User: The target is an Rrf2 family transcriptional regulator from Bacteroidota.

Target sequence: MNARFQIAVHILTLLYHANGEVYSSDFISGSVNANPALIRKELSNLRKHGLIESKEGKTGGYTLSKSAGLITLADIYNAVKPASPLGLAKNQPHPECLVGKQVNKHISVLYQDIDHNITQQLDSITLADFGKKFA

Starting nanobody, numbered sequentially: QVQLQESGGGLVQAGGSLRLSCAASGITISDEVMAWYRQTPGKQRERIAIININGYTEYVDSVKGRFTISRDDAKNTMYLQMNSLIPEDTAVYYCNLEYDEDDKVHFFWGRGTQVTVSS

Co-folded model of the target and the binder:
């Protein structure tokens, strides 16, 4: 897992504490203290996933798209996770090895169980719940 | 260059249905955030439906269950299926597209199409 989840949570927590005020990409970049281009790319991704909305106007800017109590950390995880969070081996098992023939099946089930557990744990925490820790 | 053109509006009796279309030119809509807004005289435009990446949709409560936003990437066209129309749905309906360009989001708007629901 890369740093995108932490950056996305940081962005969304700022917008939660903005309490409805519109924050620009420049302000968000400065507050997160991260590469402005990376922040703008993540803002675009979060907007396209429906977690934030952009405001029309001279200054523009961003707000949460809905109440922080309706956004789960699982929503954020799903917006930033790669298609295969734990990766898949590119090698093919040796065709004459019984363990090799079964390894892809067992790994696939294990990966699905892990992803499900991550999602379930994160689904129990809202952005509002998380954001209260910084007050 | 970017143009959005709504069609499919008109007069309909309460309980009826209409399908609005928004044809886009000068831009490919497939990965863009698009929305339908409506406006009655003297009021601000209200976003009533939005379609996001991967086809996720959201609706305001007043239209949820009655309206369905969708898009056809091959025709570069967004739709709004409006069922169980009531007189309160009477408004000018606008197509909206949000487009990322470098450091900002551009908003593109159609001209609007009138929907009138008679009792």
């Amino acid at each position: 897992m890369n740093a995108r989840f932490q950056i996305a949570v940081h962005i969304l927590t700022l917008l939660y504490h903005a309490n409805g005020e519109v924050y620009s990409s420049d302000f968000i970049s400065g507050s997160v203290n991260a590469n402005p281009a990376l922040i703008r790319k993540e803002l675009s991704n979060l907007r396209k996933h429906g977690l934030i909305e952009s405001k029309e106007g001279k200054t523009g800017g961003y707000t949460l798209s809905k109440s922080a109590g309706l956004i789960t950390l699982a929503d954020i995880y799903n917006a930033v996770k790669p298609a295969s969070p734990l990766g898949l081996a590119k090698n093919q098992p040796h065709p004459e090895c019984l363990v090799g023939k079964q390894v892809n099946k067992h790994i696939s089930v294990l990966y699905q169980d892990i992803d499900h557990n991550i999602t379930q744990q994160l689904d129990s925490i809202t952005l509002a719940d998380f954001g209260k820790k910084f007050a | 260059q970017v143009q959005l053109q709504e069609s499919g509006g008109g007069l309909v009796q309460a309980g009826g249905s209409l399908r609005l279309s928004c044809a886009a030119s000068g831009i490919t809509i497939s990965d863009e955030v698009m929305a339908w807004y409506r406006q009655t005289p003297g009021k601000q435009r209200e976003r009533i439906a939005i379609i996001n990446i991967n086809g996720y949709t959201e609706y305001v409560d007043s239209v949820k269950g009655r309206f369905t936003i969708s898009r056809d990437d091959a025709k570069n066209t967004m739709y709004l299926q409006m069922n169980s129309l009531i007189p309160e749905d009477t408004a000018v309906y606008y197509c909206n597209l949000e487009y990322d360009e470098d450091d900002k989001v551009h908003f593109f708007w159609g001209r609007g199409t009138q929907v009138t629901v008679s009792s």

Reply: All structures and binding effects here are computed predictions, not experimental measurements.

User: What does I53V/D100K/F107Y do? Binder Ile53 contacts target Lys48 and His49, Asp100 bonds to target Ser44 and Arg47, and Phe107 rests on target Lys55 and Glu56.

Reply: This variant is expected to be a much weaker binder than the starting parent. No reliable pose emerges. Lysine may be repelled by target Arg47, though the substitutions cannot be judged separately.

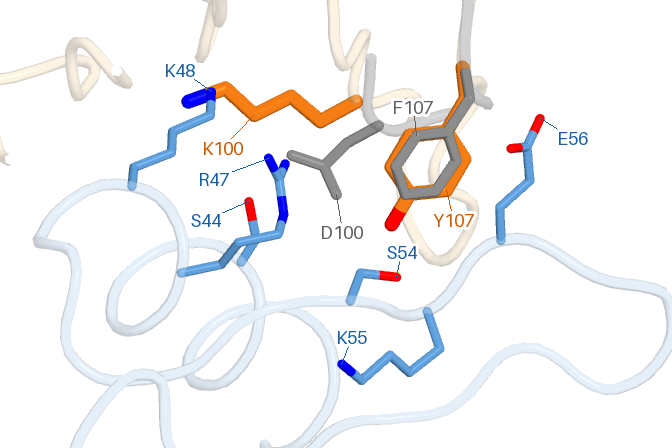
F107Y and D100K are laid onto the parent's pose, with old side chains gray, new ones orange, and target Ser44, Arg47, Lys55 and Glu56 blue. Each close-up shows one of several predicted models, with close polar atoms joined by dashes; the discussion ignores those that don't recur across predictions.

User: And E32S/D100A/V105L? Binder Glu32 grazes target Lys48, Asp100 pairs with target Arg47, and Val105 lies against target Arg47 and Ser54.

Reply: Much weaker binding is expected, and the placement is uncertain. Alanine can form neither the salt bridge nor the side-chain hydrogen bond of Asp100, which may contribute.

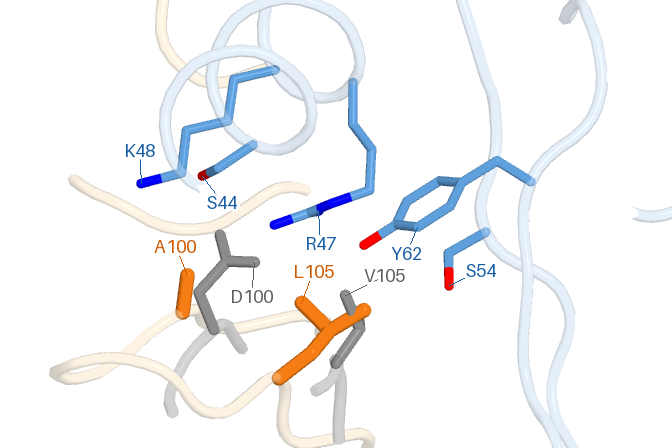
V105L and D100A are overlaid on the parent's pose near target Ser44, Arg47 and Ser54.

User: What about N52Q/F107W? Binder Asn52 touches target Lys48, and Phe107 covers target Lys55 and Glu56.

Reply: It is predicted to be a far weaker binder. Both side chains grow, but without a dependable pose the cause stays unclear.

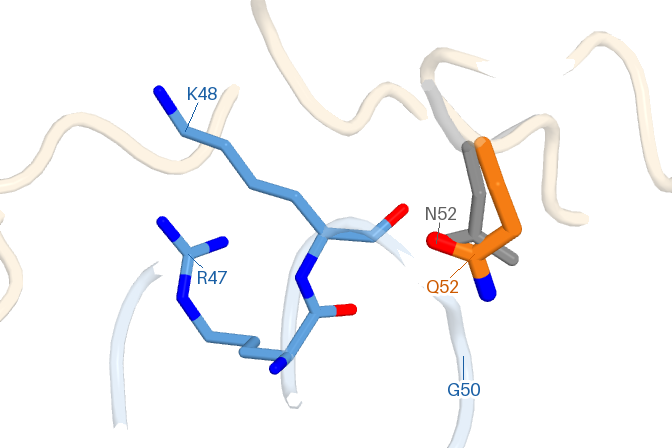
N52Q is shown with target Arg47, Lys48 and Gly50.

User: D100A/V105I changes two binder residues that contact target Arg47. How does it fare?

Reply: Again, expect a much weaker binder with no settled pose. Isoleucine is a modest change, so the missing carboxylate is the likelier cause.

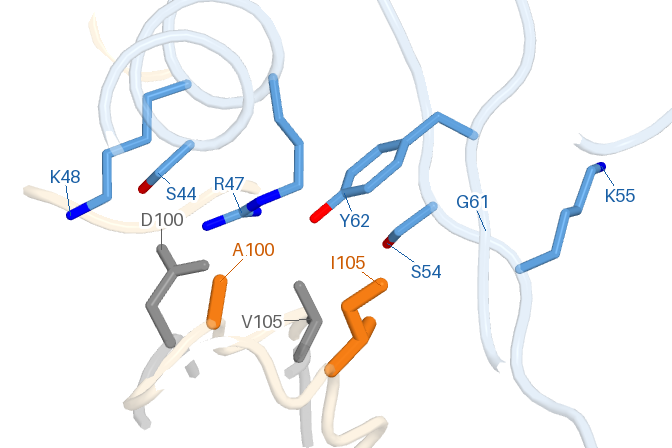
V105I and D100A appear beside target Ser44, Arg47 and Ser54.

User: What about N52W/Y56W, in CDR2? Binder Asn52 touches target Lys48, while Tyr56 has no consistent contact.

Reply: This variant is expected to be a much stronger binder and becomes the parent. Trp52 spans target Lys48, His49 and Gly50, and Trp56 reaches target Leu51, Lys66 and Asp75. Binder Asp31 and Glu32 now bond to target Lys48, and binder Asn54 to the backbone of target His49, although salt bridges to target Glu53 and Lys66 disappear. The broad rings probably bury more surface, but their shares are unknown.

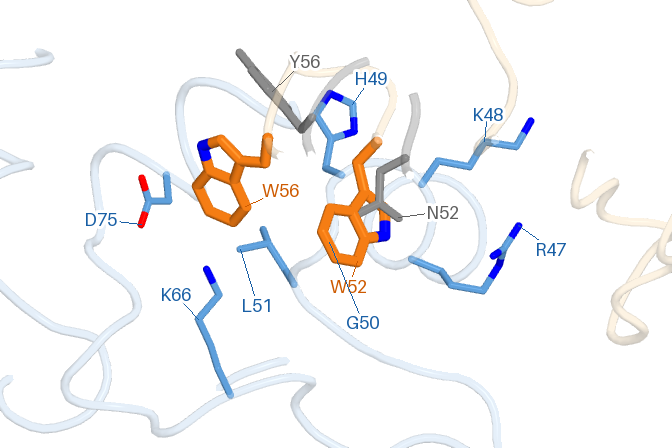
N52W and Y56W are shown with target Lys48, His49, Gly50, Leu51, Lys66 and Asp75.

User: W52E/W56K/E98Q replaces those rings and binder Glu98, which forms a salt bridge with target Arg47. What happens?

Reply: Predicted binding is far weaker than the parent's, with no trustworthy pose. Flexible, charged side chains probably cannot reproduce the aromatic packing.

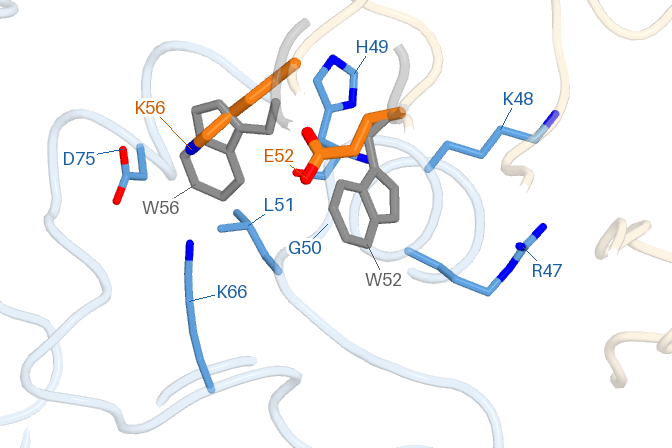
W52E and W56K are drawn near target Lys48, Gly50, Leu51 and Asp75.

User: And E32S/D100S/V105H? Binder Glu32 pairs with target Lys48, Asp100 contacts target Ser44, Arg47 and Lys48, and Val105 touches target Arg47.

Reply: A much weaker binder is expected. His105 gains hydrogen bonds to target Gly57 and Tyr62, but Ser32 loses contact and Ser100 keeps only target Ser44. The binder's own Arg47 also approaches target Arg47. Lost charge pairing and this repulsion may outweigh the gains.

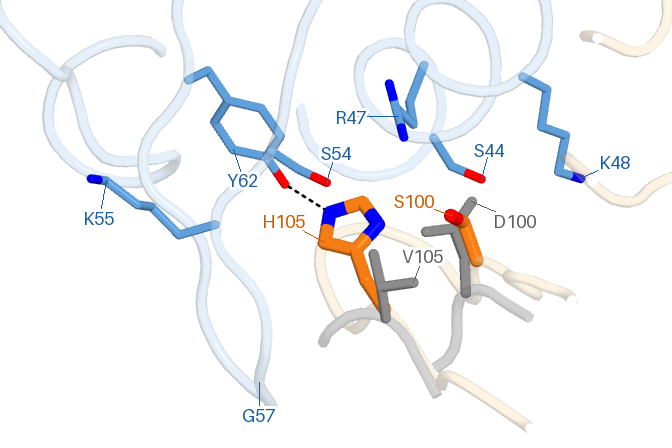
V105H and D100S appear with target Ser44, Arg47, Gly57 and Tyr62.

User: How about I53V/D100E? Binder Ile53 lies on target Lys48 and His49, and Asp100 on target Ser44, Arg47 and Lys48.

Reply: It is expected to be a weaker binder. Val53 keeps a backbone hydrogen bond to target Lys48 but loses His49. Glu100 retains its polar bonds but leaves target Lys48, as does the salt bridge from binder Glu32. Side-chain length seems to matter at one or both positions.

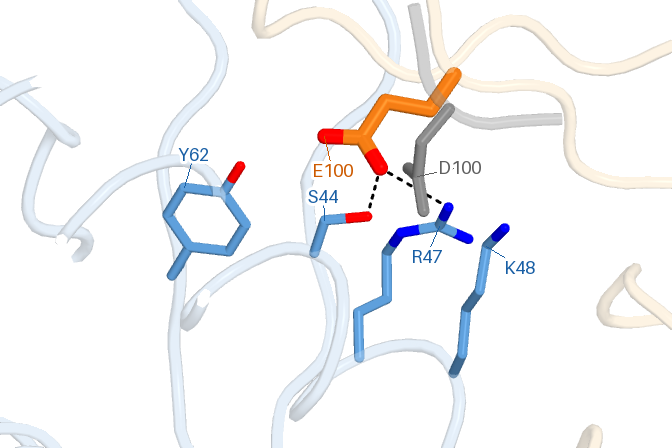
D100E is shown among target Ser44, Arg47 and Lys48.

User: What does E32Q/V33P/I53L do? All three original residues contact target Lys48.

Reply: The prediction is much weaker binding, without a credible pose. Removing a charge, constraining the backbone and shifting a branch could each disturb the fit around that lysine.

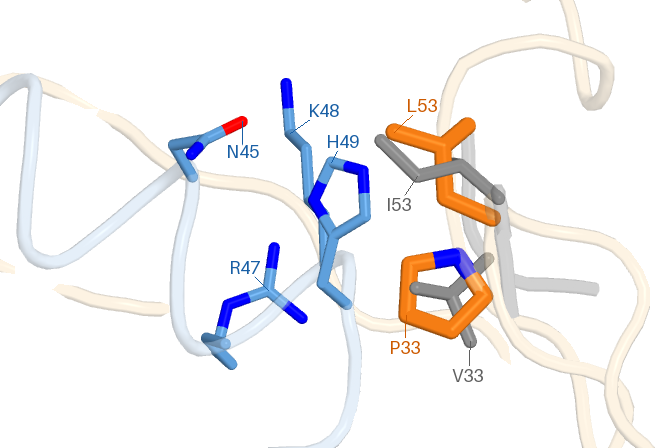
I53L and V33P are drawn with target Asn45, Lys48 and His49.

User: And W56N/D103K? Binder Trp56 covers target Leu51, Lys66 and Asp75, while Asp103 hydrogen-bonds to target Ser25 and touches Arg40.

Reply: This should be a far weaker binder, by prediction. The pose shifts and Asn56 has no lasting contact. Lys103 pairs with target Asp26 but sits near positively charged Arg40, so lost packing and repulsion may both contribute.

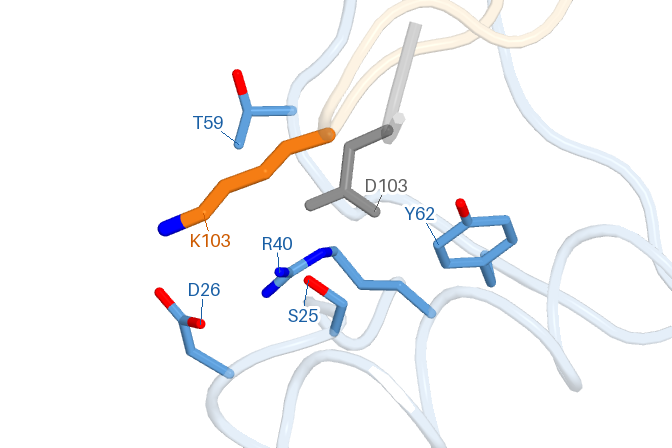
D103K is shown with target Ser25, Asp26 and Arg40.

User: What about E98D/D103W? Binder Glu98 pairs with target Arg47, and Asp103 contacts target Ser25 and Arg40.

Reply: Binding is expected to be much weaker. Asp98 keeps the salt bridge, while Trp103 lies against target Arg40 and Lys41 without the Ser25 hydrogen bond. This polar spot may prefer a small acceptor, though the shortening at 98 could also matter.

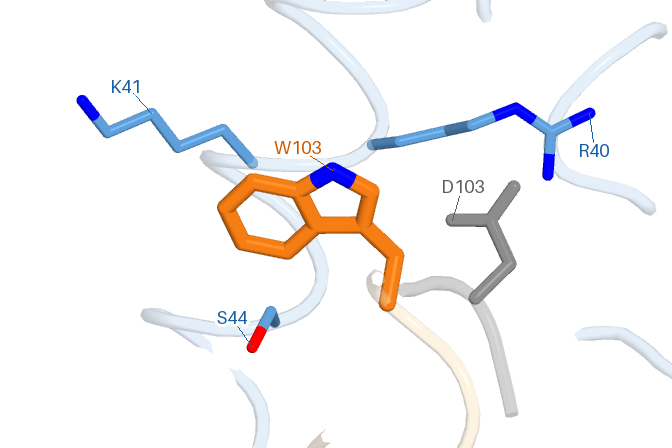
D103W is shown near target Arg40, Lys41 and Ser44, with the parent laid onto the variant's pose.

User: How does V33Y/D102E fare? Binder Val33 touches target Lys48, and Asp102 forms a salt bridge with target Arg40.

Reply: It is expected to be a much weaker binder, and its position is unresolved. Glutamate preserves the charge, so crowding by tyrosine is a plausible cause.

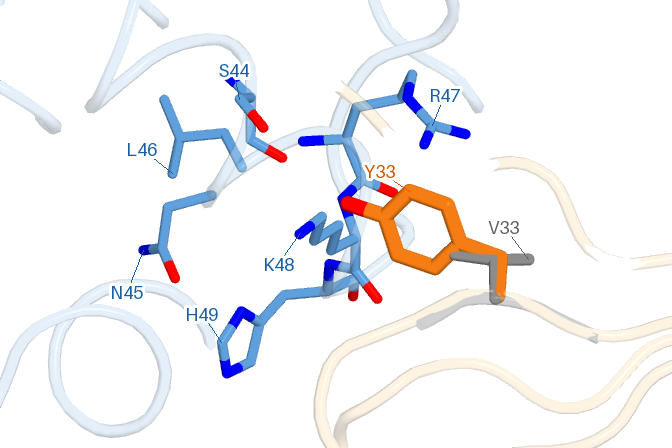
V33Y is overlaid on the parent's pose near target Asn45, Lys48 and His49.

User: And W56Y/E98V, changing the binder's contacts with target Leu51, Lys66, Asp75 and Arg47?

Reply: Far weaker binding is predicted, with no convincing pose. Tyrosine made no stable contact here in the starting design, and valine offers target Arg47 no polar side chain.

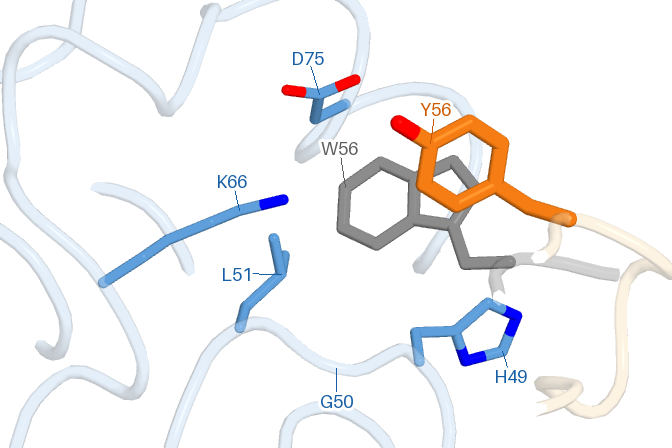
W56Y appears with target Leu51, Lys66 and Asp75.

User: What about W56N/D100Y? Binder Trp56 rests on the patch around target Leu51, and Asp100 bonds to target Ser44 and Arg47.

Reply: Expect a much weaker binder, again without a reliable placement. Giving up both a large ring and a salt bridge probably loosens two separate anchors.

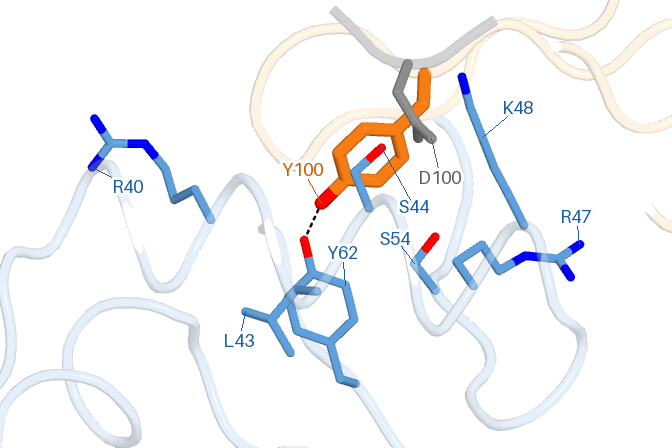
D100Y is drawn among target Ser44, Arg47 and Lys48.

User: And E98Q/D102R? Binder Glu98 and Asp102 form salt bridges with target Arg47 and Arg40, respectively.

Reply: The variant is expected to be a stronger binder and is the new parent. Gln98 hydrogen-bonds to target Arg47, including through a backbone atom, while Arg102 only brushes target Arg40. Binder Arg47 regains its salt bridge with target Glu53, and binder Asp103 loses target Ser25. Trimming negative charge from the acidic CDR3 may help, but the contacts do not clearly explain the gain.

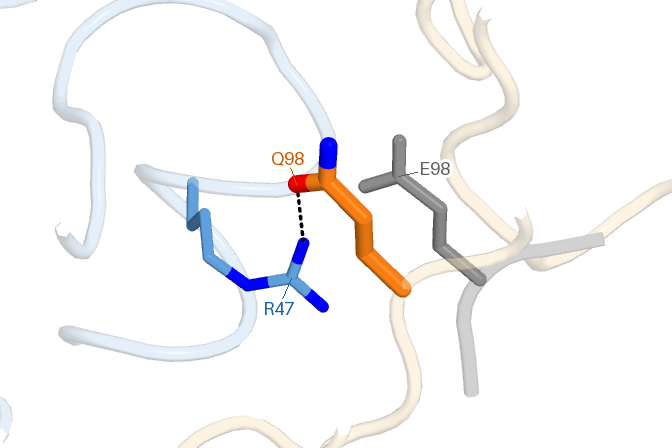
E98Q is shown with target Arg47.

User: What does N54Y/W56L do? Binder Asn54 hydrogen-bonds to the backbone of target His49, and Trp56 now covers target Gly50, Leu51 and Asp75.

Reply: Relative to the new parent, a weaker binder is expected. Tyr54 touches target His49 without the hydrogen bond, and Leu56 only skims that residue. New bonds to target Glu56 and Lys66 apparently fail to offset the looser CDR2 fit.

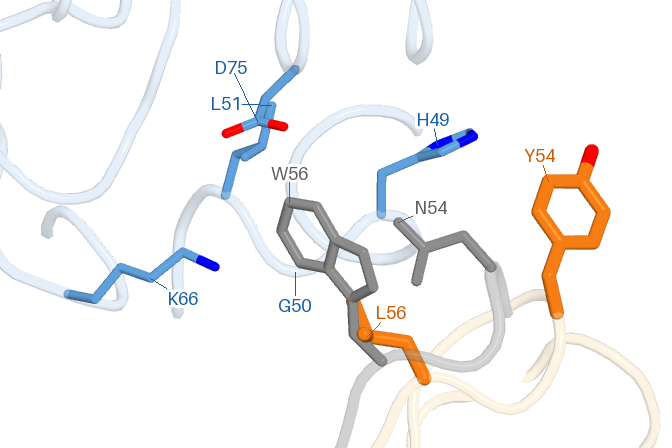
W56L and N54Y appear with target His49, Gly50, Leu51 and Asp75.

User: And W52F/R102G/F107H? Binder Trp52 spans target Lys48 to Gly50, Arg102 grazes target Arg40, and Phe107 rests on target Glu56.

Reply: This is expected to be a stronger binder, so it is carried forward. Phe52 keeps the same partners, while Gly102 and His107 make only faint contacts. Binder Asp103 now hydrogen-bonds to target Ser25 and Tyr62, although the salt bridge to target Glu53 and Gln98's backbone bond are lost. Glycine may let CDR3 settle, but no substitution is isolated.

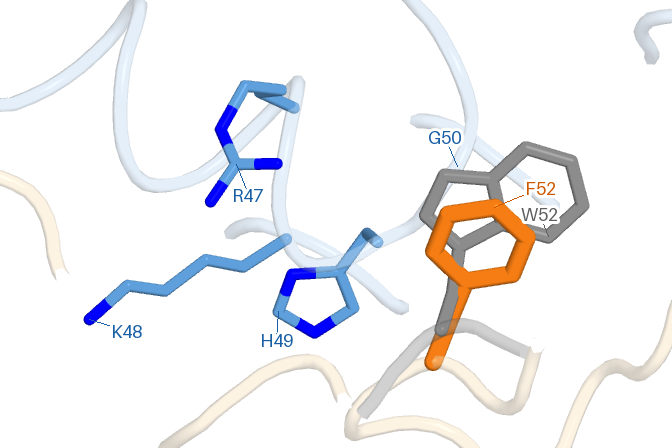
W52F is shown with target Lys48, His49 and Gly50.

User: Which design is best overall?

Reply: That variant, which differs from the start by N52F/Y56W/E98Q/D102G/F107H. It is expected to be a much stronger binder than the starting nanobody, with a confidently modelled interface.

Its sequence is: QVQLQESGGGLVQAGGSLRLSCAASGITISDEVMAWYRQTPGKQRERIAIIFINGWTEYVDSVKGRFTISRDDAKNTMYLQMNSLIPEDTAVYYCNLQYDEGDKVHHFWGRGTQVTVSS

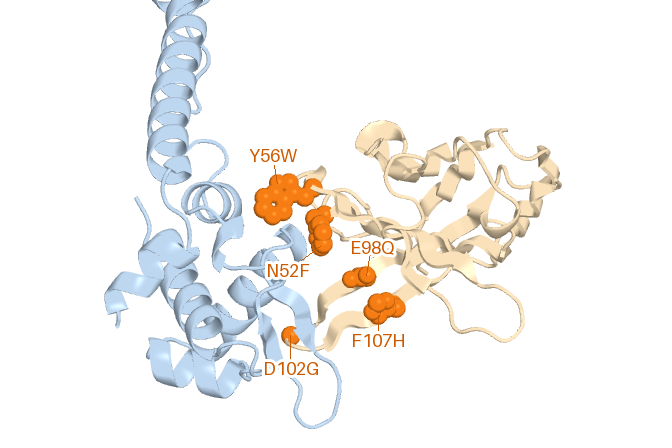
The final complex shows the target in pale blue, the binder in pale orange, and side chains that differ from the start as orange spheres.

User: What does this target want from a binder?

Reply: The predictions favor aromatic packing beside precisely placed polar groups, though every variant combines substitutions, so individual preferences are inferences.

In CDR2, they favor phenylalanine or tryptophan at 52 over target Lys48 to Gly50, and tryptophan at 56 against target Leu51 and Asp75. Binder Ile53 and Asn54 add packing and hydrogen bonds to the target's backbone, while binder Asp31, Glu32 and Val33 surround target Lys48.

In CDR3, they favor Asp100 for target Ser44 and Arg47, with Gln98 and compact Val105 also against that arginine, and Asp103 for target Ser25, Arg40 and Tyr62. Binder positions 98 and 102 need not be acidic.

The predictions argue against replacing binder Asp100 or Trp56, shortening Ile53, putting tyrosine or proline at 33, or placing lysine or tryptophan at 103.